# Nanobody design against ribosome-binding factor A

Target, ribosome-binding factor A (Terrabacteria group): MSIKTKRIASLLMEEISDILQNEVNDSDIRFVTITDCKVDADLTLAQVYCTVLDESKKDKCLHDLNEAKGFIKTELAKRKLEIRRIPDLRFIYDESIEYASRIEKIISEINE

Starting nanobody, numbered sequentially along the chain: QVQLVESGGGLVQAGDSLRLACAASGINGIIIDTGWFRQAPGKEREYIARILVGNGRAYYADSVKGRYTISRDNAKNTAYLQMNSLKPEDTANYYCAALILVLEDGRYYFKTYWGQGTQVTVSS

Predicted complex (target, then binder):
């Protein structure tokens, strides 16, 4: 991802996390942790990686997130973010870590 | 190996307070998120509170908002749940859970660890 796309992905992670915590009534998705976001250059799709504390709720949580993606997109639009359009959302459960640089960054920040 | 141990449960009267602790040990990784759940007999497990380690933000279920406070001592790897104005409806087995980024076979994984639970009983 480019620097511009990385900034947009970081913005979307923050705003989606806030929407899930504050604007959603579904108790199964309120406590989701967003772990990564990848957005394409033309802003048509954002892949939102997530995990949950209660792994037994994984499938229901993922189902509910993807059922709620239209609502989440509408809430994003209300926030008047400085991006040219709100991408479509796809929520993906993060079961393994293939993003070594992100992990090393997280470890570095903790040890600071 | 990672181990979570809850403490501080007991029998109390309605209106009383209790403080639960969740001590984590044997951590091979980074704690990302710590939360508290409860399960009353015949009911599903209820997600009640969590705290993000990185920024310290806390979140609560509506059923406990304003009465419960989650906090964390990062130096001790211990999370606390302060429970005030307890009601008989708060009677449950209370579990802590931690989302940990663990190193296993040279790869990092997000993995959830659970405590064994501590009983809180609130009599009327």
């Amino acid at each position: 991802m480019s620097i511009k796309t990385k900034r947009i992905a970081s913005l979307l992670m923050e705003e989606i996390s806030d929407i899930l915590q504050n604007e959603v009534n579904d108790s199964d998705i309120r406590f989701v942790t967003i772990t990564d976001c990848k957005v394409d250059a033309d802003l048509t799709l954002a892949q939102v990686y997530c995990t949950v504390l209660d792994e037994s709720k994984k499938d229901k949580c993922l189902h509910d997130l993807n059922e709620a993606k239209g609502f989440i997109k509408t809430e994003l639009a209300k926030r008047k973010l400085e991006i040219r359009r709100i991408p479509d959302l796809r929520f993906i459960y993060d079961e393994s870590i293939e993003y070594a640089s992100r992990i090393e960054k997280i470890i570095s920040e903790i040890n600071e | 190996q990672v181990q979570l141990v809850e403490s501080g449960g007991g029998l109390v009267q309605a209106g009383d307070s209790l403080r639960l602790a969740c001590a984590a040990s044997g951590i091979n990784g980074i704690i990302i998120d710590t939360g508290w759940f409860r399960q009353a007999p015949g009911k599903e497990r209820e997600y009640i509170a969590r705290i993000l380690v990185g920024n310290g933000r806390a979140y609560y279920a509506d059923s406990v908002k304003g009465r419960y406070t989650i906090s964390r001592d990062n130096a001790k790897n211990t999370a606390y749940l302060q429970m005030n104005s307890l009601k008989p409806e708060d009677t449950a087995n209370y579990y802590c859970a931690a989302l940990i980024l663990v190193l296993e076979d040279g790869r990092y994984y997000f993995k959830t660890y659970w405590g064994q639970g501590t009983q809180v009983t609130v009599s009327s």

All structures and binding effects described here were computed, and none were measured.

Round 1. D33->E changed a CDR1 residue that hydrogen-bonded to target T33 and lay against target L53. Relative to the starting design, the change was predicted to favor complex formation, and this variant became the reference. Glutamate kept both contacts, while binder R107 and F110 gained polar interactions around the target's S96 loop. The benefit may therefore have been indirect.

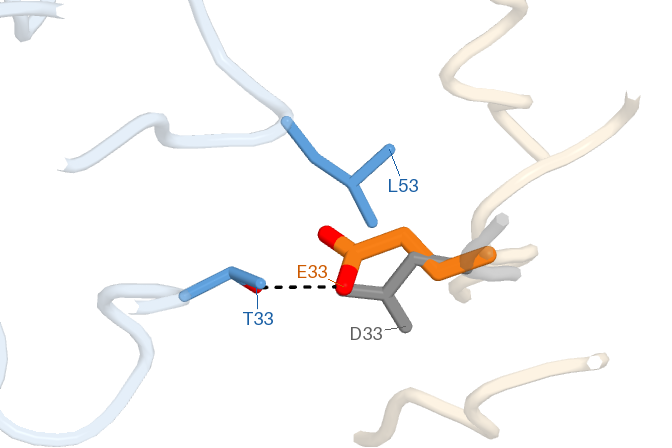
D33->E beside target T33 and L53, with the old side chain gray, the new one orange and target residues blue. Throughout, dashed lines are the polar contacts of just the one model drawn; the discussion ignores those that don't recur across predictions.

Round 2. G35->N added a side chain in CDR1 where glycine had only grazed target L53. The model expected essentially unaltered binding, so the reference stayed. Asparagine packed against target L53, but framework contacts with target L53 and D54 were lost, perhaps cancelling the gain.

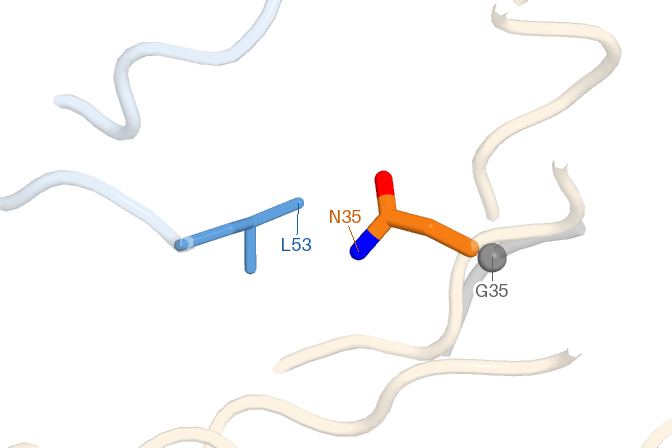
G35->N near target L53, with the old binder laid onto the new pose.

Round 3. T112->Y replaced a CDR3 threonine that touched and hydrogen-bonded to target L53 and E55. According to the prediction, the variant bound far worse than the reference, and it was dropped. It could not be placed reliably on the target, so a poor fit of the rigid ring was only a possible explanation.

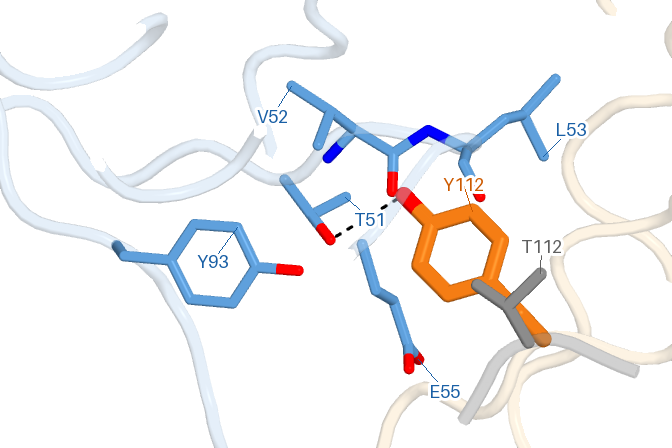
T112->Y with target T51, V52, L53, E55 and Y93.

Round 4. Y59->R + T112->K changed a CDR2 tyrosine resting on target Q21 and F31, along with the threonine bonded to target L53 and E55. This binder was predicted to grip the target better and became the reference. In a shifted pose, R59 hydrogen-bonded to the backbone of target L20, Q21 and V24, despite the nearby positive charge of target R30. K112 formed a salt bridge with target E55 and hydrogen bonds to target T51, Y93 and the V52 backbone. Both long side chains seemed to reach new acceptors, but their contributions were not separated.

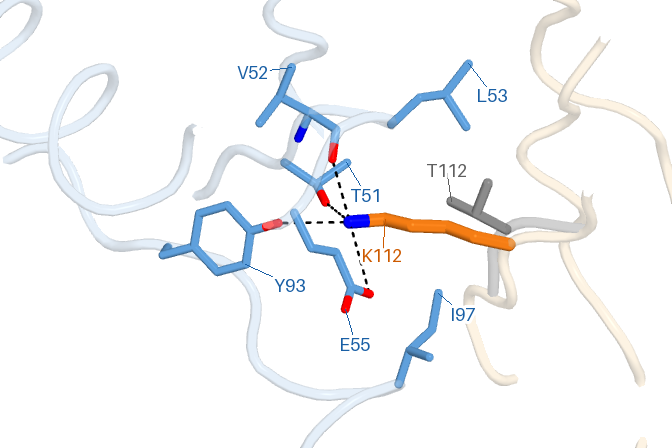
T112->K with target T51, V52, L53, E55, Y93 and I97, old binder overlaid on the new pose.

Round 5. L99->D put a charge in place of a CDR3 leucine touching target T33 and T51. In the model, complex formation seemed unaffected, and the reference was retained. Aspartate only brushed target T51 and L53, and binder R59 lost its bonds to the target backbone. New contacts with target I97 and I110 may have compensated.

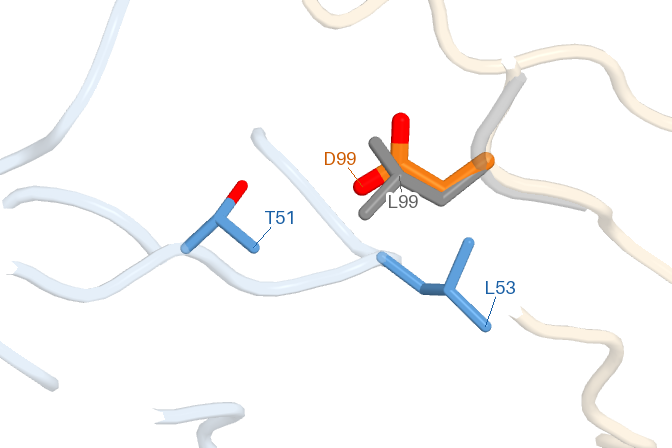
L99->D near target T51 and L53, overlaid in the new pose.

Round 6. G35->P + K111->N changed the glycine at the edge of target L53 and a CDR3 lysine lying against target I97. The model expected greatly diminished binding, and neither change was kept. P35 still made little contact, N111 made none that lasted, and the pose moved, breaking the salt bridge from binder R45 to target D54. Proline may have distorted the nanobody's backbone, but either change could have been responsible.

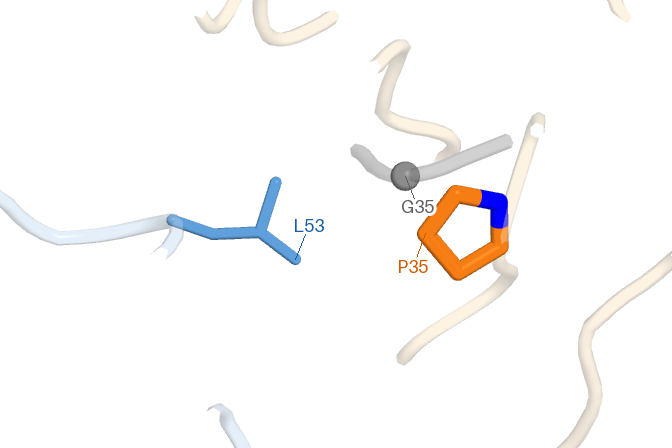
G35->P beside target L53.

Round 7. Y109->R replaced a CDR3 tyrosine in marginal contact with target S96. The variant was predicted to bind better than the reference and took its place. Arginine had no stable partner, but binder L52 gained contact with target Q21, and binder K112 paired its backbone with that of target E98. The effect was presumably indirect.

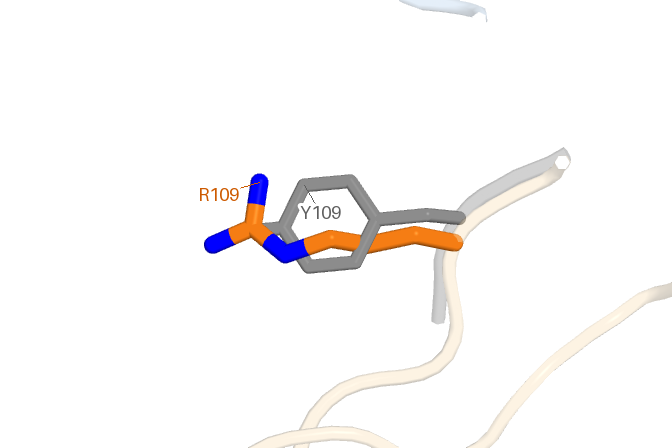
Y109->R overlaid in the new pose, with no target residue close enough to draw.

Round 8. F110->W enlarged a CDR3 ring that sat against target T35 and I97. The modelled grip was worse, so the change was discarded. Tryptophan touched target T35 and I103, the pose shifted, and binder K112 lost its contacts with target I97 and E98. The larger ring probably disturbed how CDR3 lay along that loop.

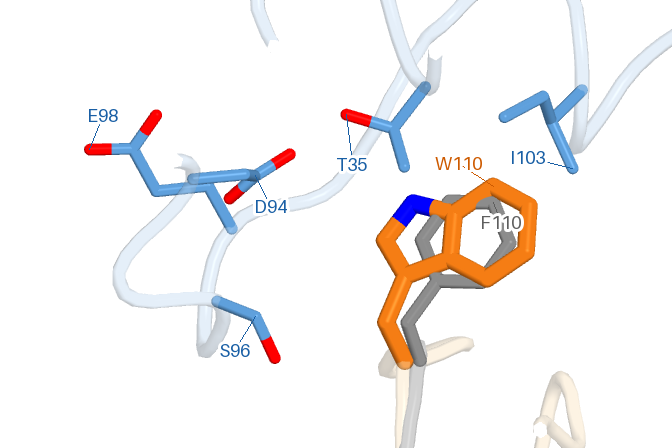
F110->W with target T35, D94, S96, E98 and I103, overlaid in the new pose.

Round 9. R59->W replaced the arginine that bonded to the backbone of target L20, Q21 and V24 and lay against target R30 and F31. The change was predicted to strongly disfavor complex formation and was not kept. Tryptophan retained the packing and a hydrogen bond to target Q21, but the wider network disappeared and the pose moved. Ring bulk may also have mattered, since losing those backbone bonds had been tolerated in round 5.

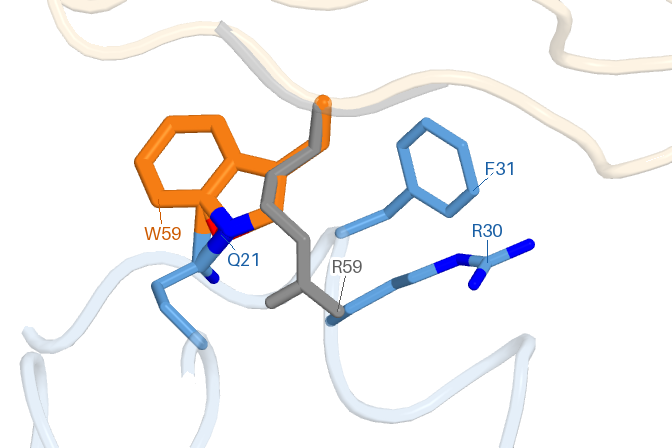
R59->W with target Q21, R30 and F31, overlaid in the new pose.

Round 10. L52->K + L99->F + Y113->Q changed residues touching target Q21, T33 and A100, respectively, the first from CDR2 and the others from CDR3. Expected binding was much diminished, and the reference stood. F99 covered target T33, T51 and L53, but K52 hardly reached target Q21 and Q113 had no lasting contact. The pose shifted, and binder R59 lost part of its network. Lost packing may have outweighed the gain, though no single change could be blamed.

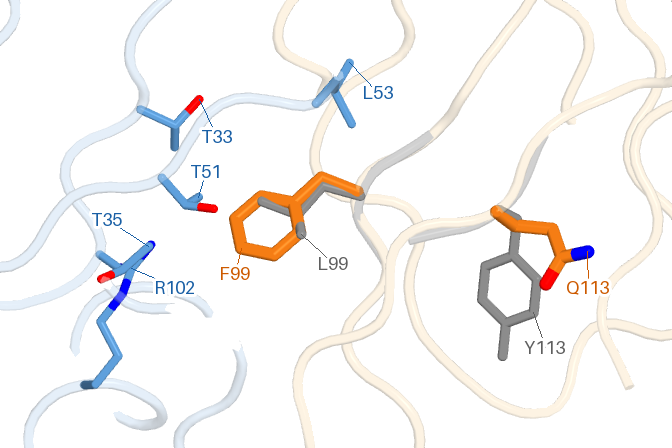
L99->F + Y113->Q with target T33, T35, T51, L53 and R102, overlaid in the new pose.

Round 11. F110->I swapped the ring against target T35 and I97 for a branched aliphatic side chain. According to the prediction, this variant bound worse than the reference, and it was set aside. Isoleucine touched target T35 and I106, while binder K112 again lost target I97 and E98. Together with round 8, this suggested that phenylalanine's shape mattered beyond its hydrophobicity.

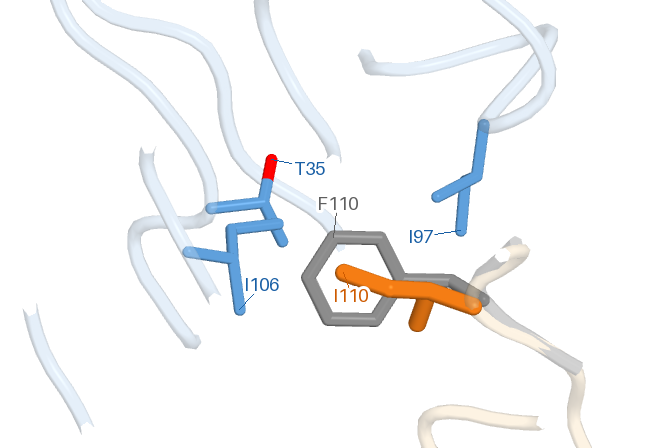
F110->I with target T35, I97 and I106, overlaid in the new pose.

Round 12. R50->W changed a CDR2 arginine resting on target F31. This binder was predicted to grip far worse and was dropped. Tryptophan contacted target Q21 and F31, but the pose moved, separating binder L52 from target Q21 and binder Y47 from target V52. The broad ring may have crowded its neighbors.

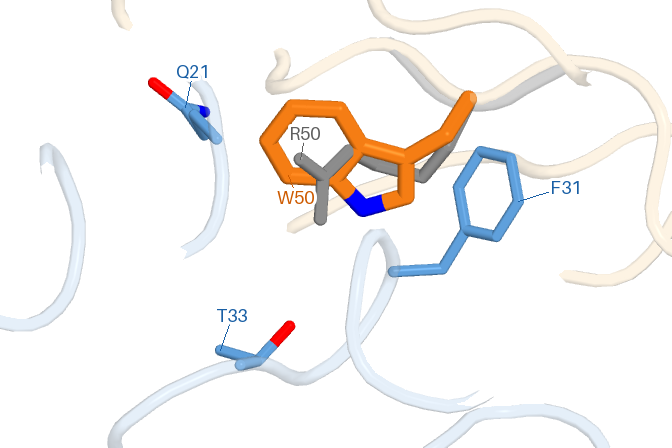
R50->W with target Q21, F31 and T33, overlaid in the new pose.

Round 13. K112->N shortened the lysine that linked target T51, V52, E55 and Y93 and paired its backbone with target E98 and A100. In the model, this strongly disfavored complex formation, so lysine stayed. In a shifted pose, asparagine bonded to the backbone of target V52 and L53 and touched target E55 without a salt bridge. It apparently lacked the reach and charge to hold the network together.

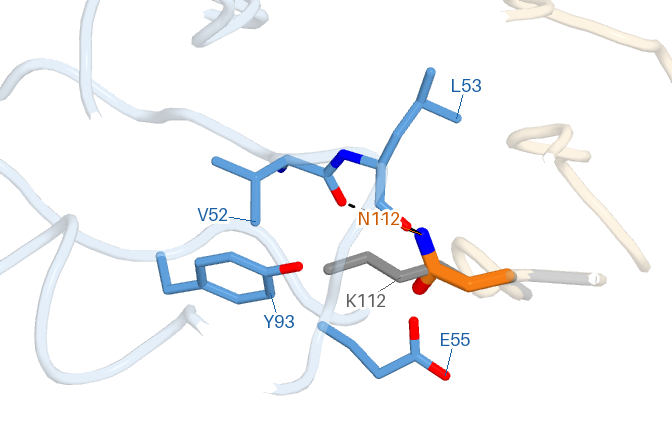
K112->N with target V52, L53, E55 and Y93, overlaid in the new pose.

Round 14. R57->K + Y108->K + K111->H changed a CDR2 arginine salt-bridged to target D18, a CDR3 tyrosine without a stable partner, and a lysine skimming target I97, E98 and A100. The model expected improved binding, and all three entered the reference. K57 lay against target Q21, H111 against target E98, and K108 remained free. The salt bridge seemed dispensable, but the contacts did not show which change helped.

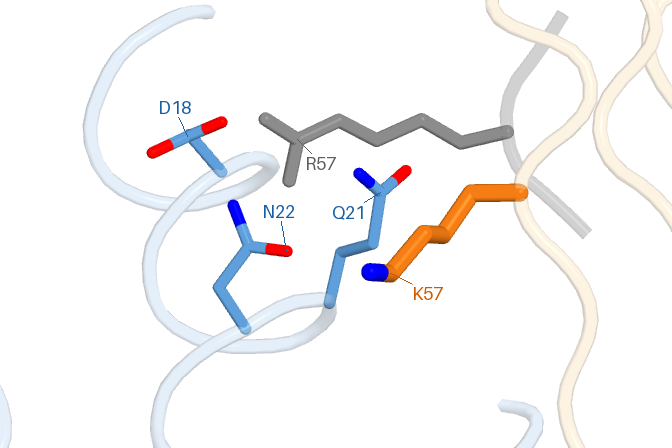
R57->K with target D18, Q21 and N22.

Round 15. G54->A added a methyl group at a CDR2 position with no lasting target contact. The variant was predicted to bind no differently from the reference and was not adopted. Alanine found no partner either, which likely explained the result.

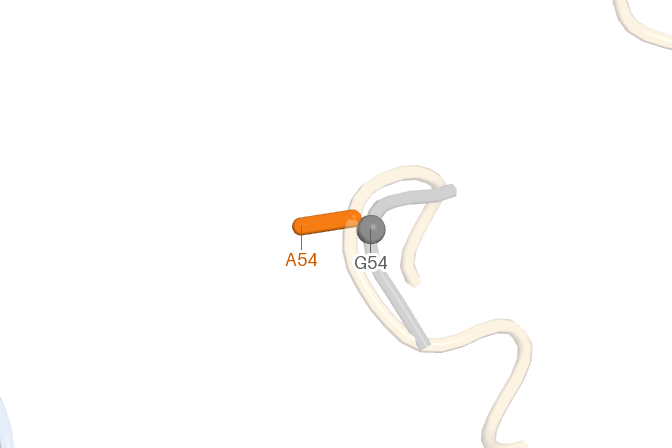
G54->A, with no target residue close enough to draw.

Round 16. I30->L + G54->A combined that alanine with a CDR1 change, both at positions out of steady contact. The computed grip was about the same, and the reference held. Neither new residue engaged the target, and added framework contacts with target D54 and E104 brought no evident benefit.

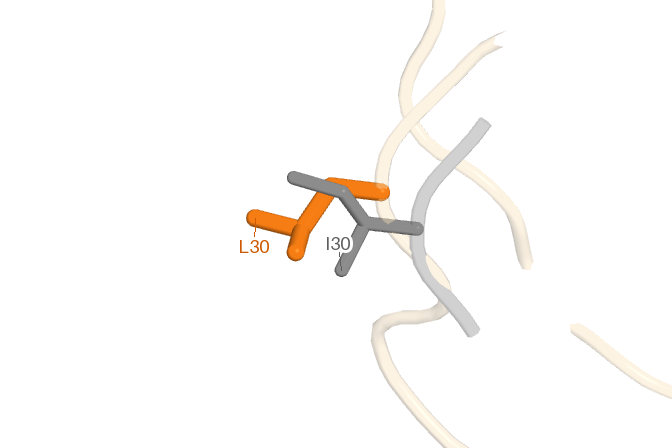
I30->L, with no target residue in drawing range.

Round 17. I31->S + L101->R + D105->G changed one CDR1 and two CDR3 residues, none of which consistently touched the target. Predicted complex formation seemed unaffected, and the changes were left out. The replacements also stayed clear of the target, while binder R45 and W114 reached target E104 to little apparent effect.

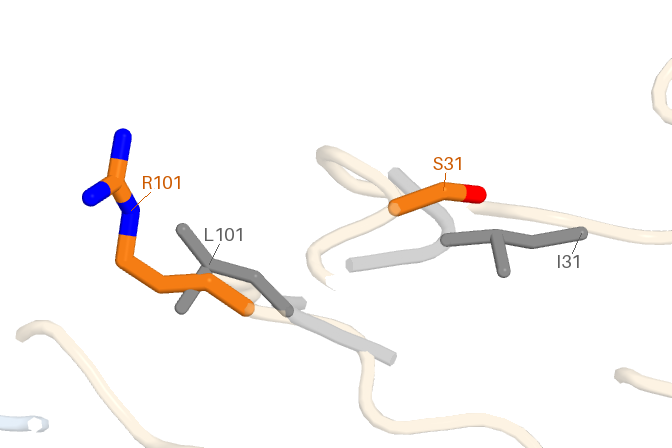
I31->S + L101->R, with no target residue near enough to show.

Round 18. I31->S + L101->R changed two of those noncontacting residues while retaining binder D105. The model expected unaltered binding, so the reference remained. Neither side chain engaged the target, probably explaining the tolerance, although binder R45 gained a salt bridge to target D54 and binder R50 a hydrogen bond to target T33.

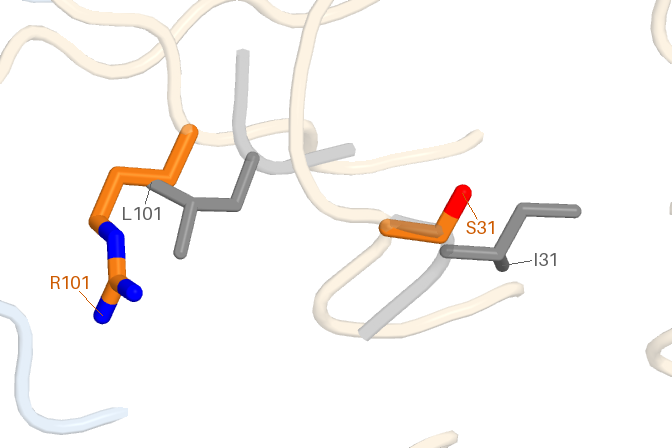
I31->S + L101->R, with no target residue in drawing range.

The best design was the reference from round 14, carrying D33->E + R57->K + Y59->R + Y108->K + Y109->R + K111->H + T112->K. It was predicted to bind far better than the start, with moderate confidence in the modelled interface.

Final sequence: QVQLVESGGGLVQAGDSLRLACAASGINGIIIETGWFRQAPGKEREYIARILVGNGKARYADSVKGRYTISRDNAKNTAYLQMNSLKPEDTANYYCAALILVLEDGRKRFHKYWGQGTQVTVSS

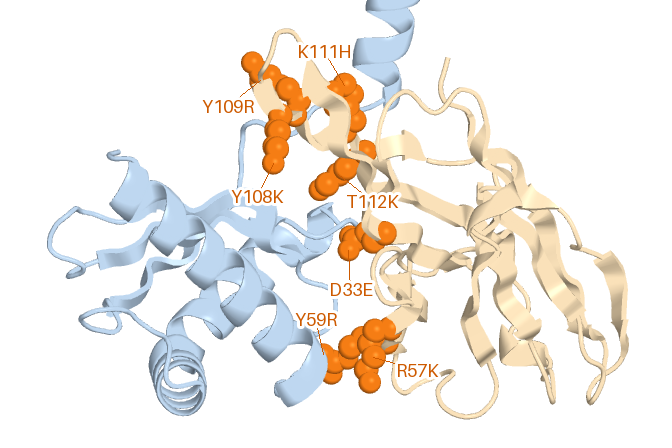
The final complex, with the target pale blue, the binder pale orange and side chains differing from the start as orange spheres.

Overall, the predictions favored long, positively charged hydrogen-bond donors at two binder positions: lysine at 112, reaching target T51, E55 and Y93, and arginine at 59, reaching the backbone around target Q21. They preferred phenylalanine at 110 against target T35 and I97, arginine at 50 against target F31, and glutamate at 33 beside target T33. Arginine was also favored at 109, where it formed a salt bridge with target E98 in the final model. The binder's framework residues F37 and Y47 covered target L53 and D54 but were never varied.

The predictions argued against bulky aromatics at binder positions 50, 59 and 112, a short neutral side chain at 112, and tryptophan or isoleucine at 110. G35->P + K111->N and L52->K + L99->F + Y113->Q were disfavored as combinations, while the changes tried at 30, 31, 54, 101 and 105 made little predicted difference.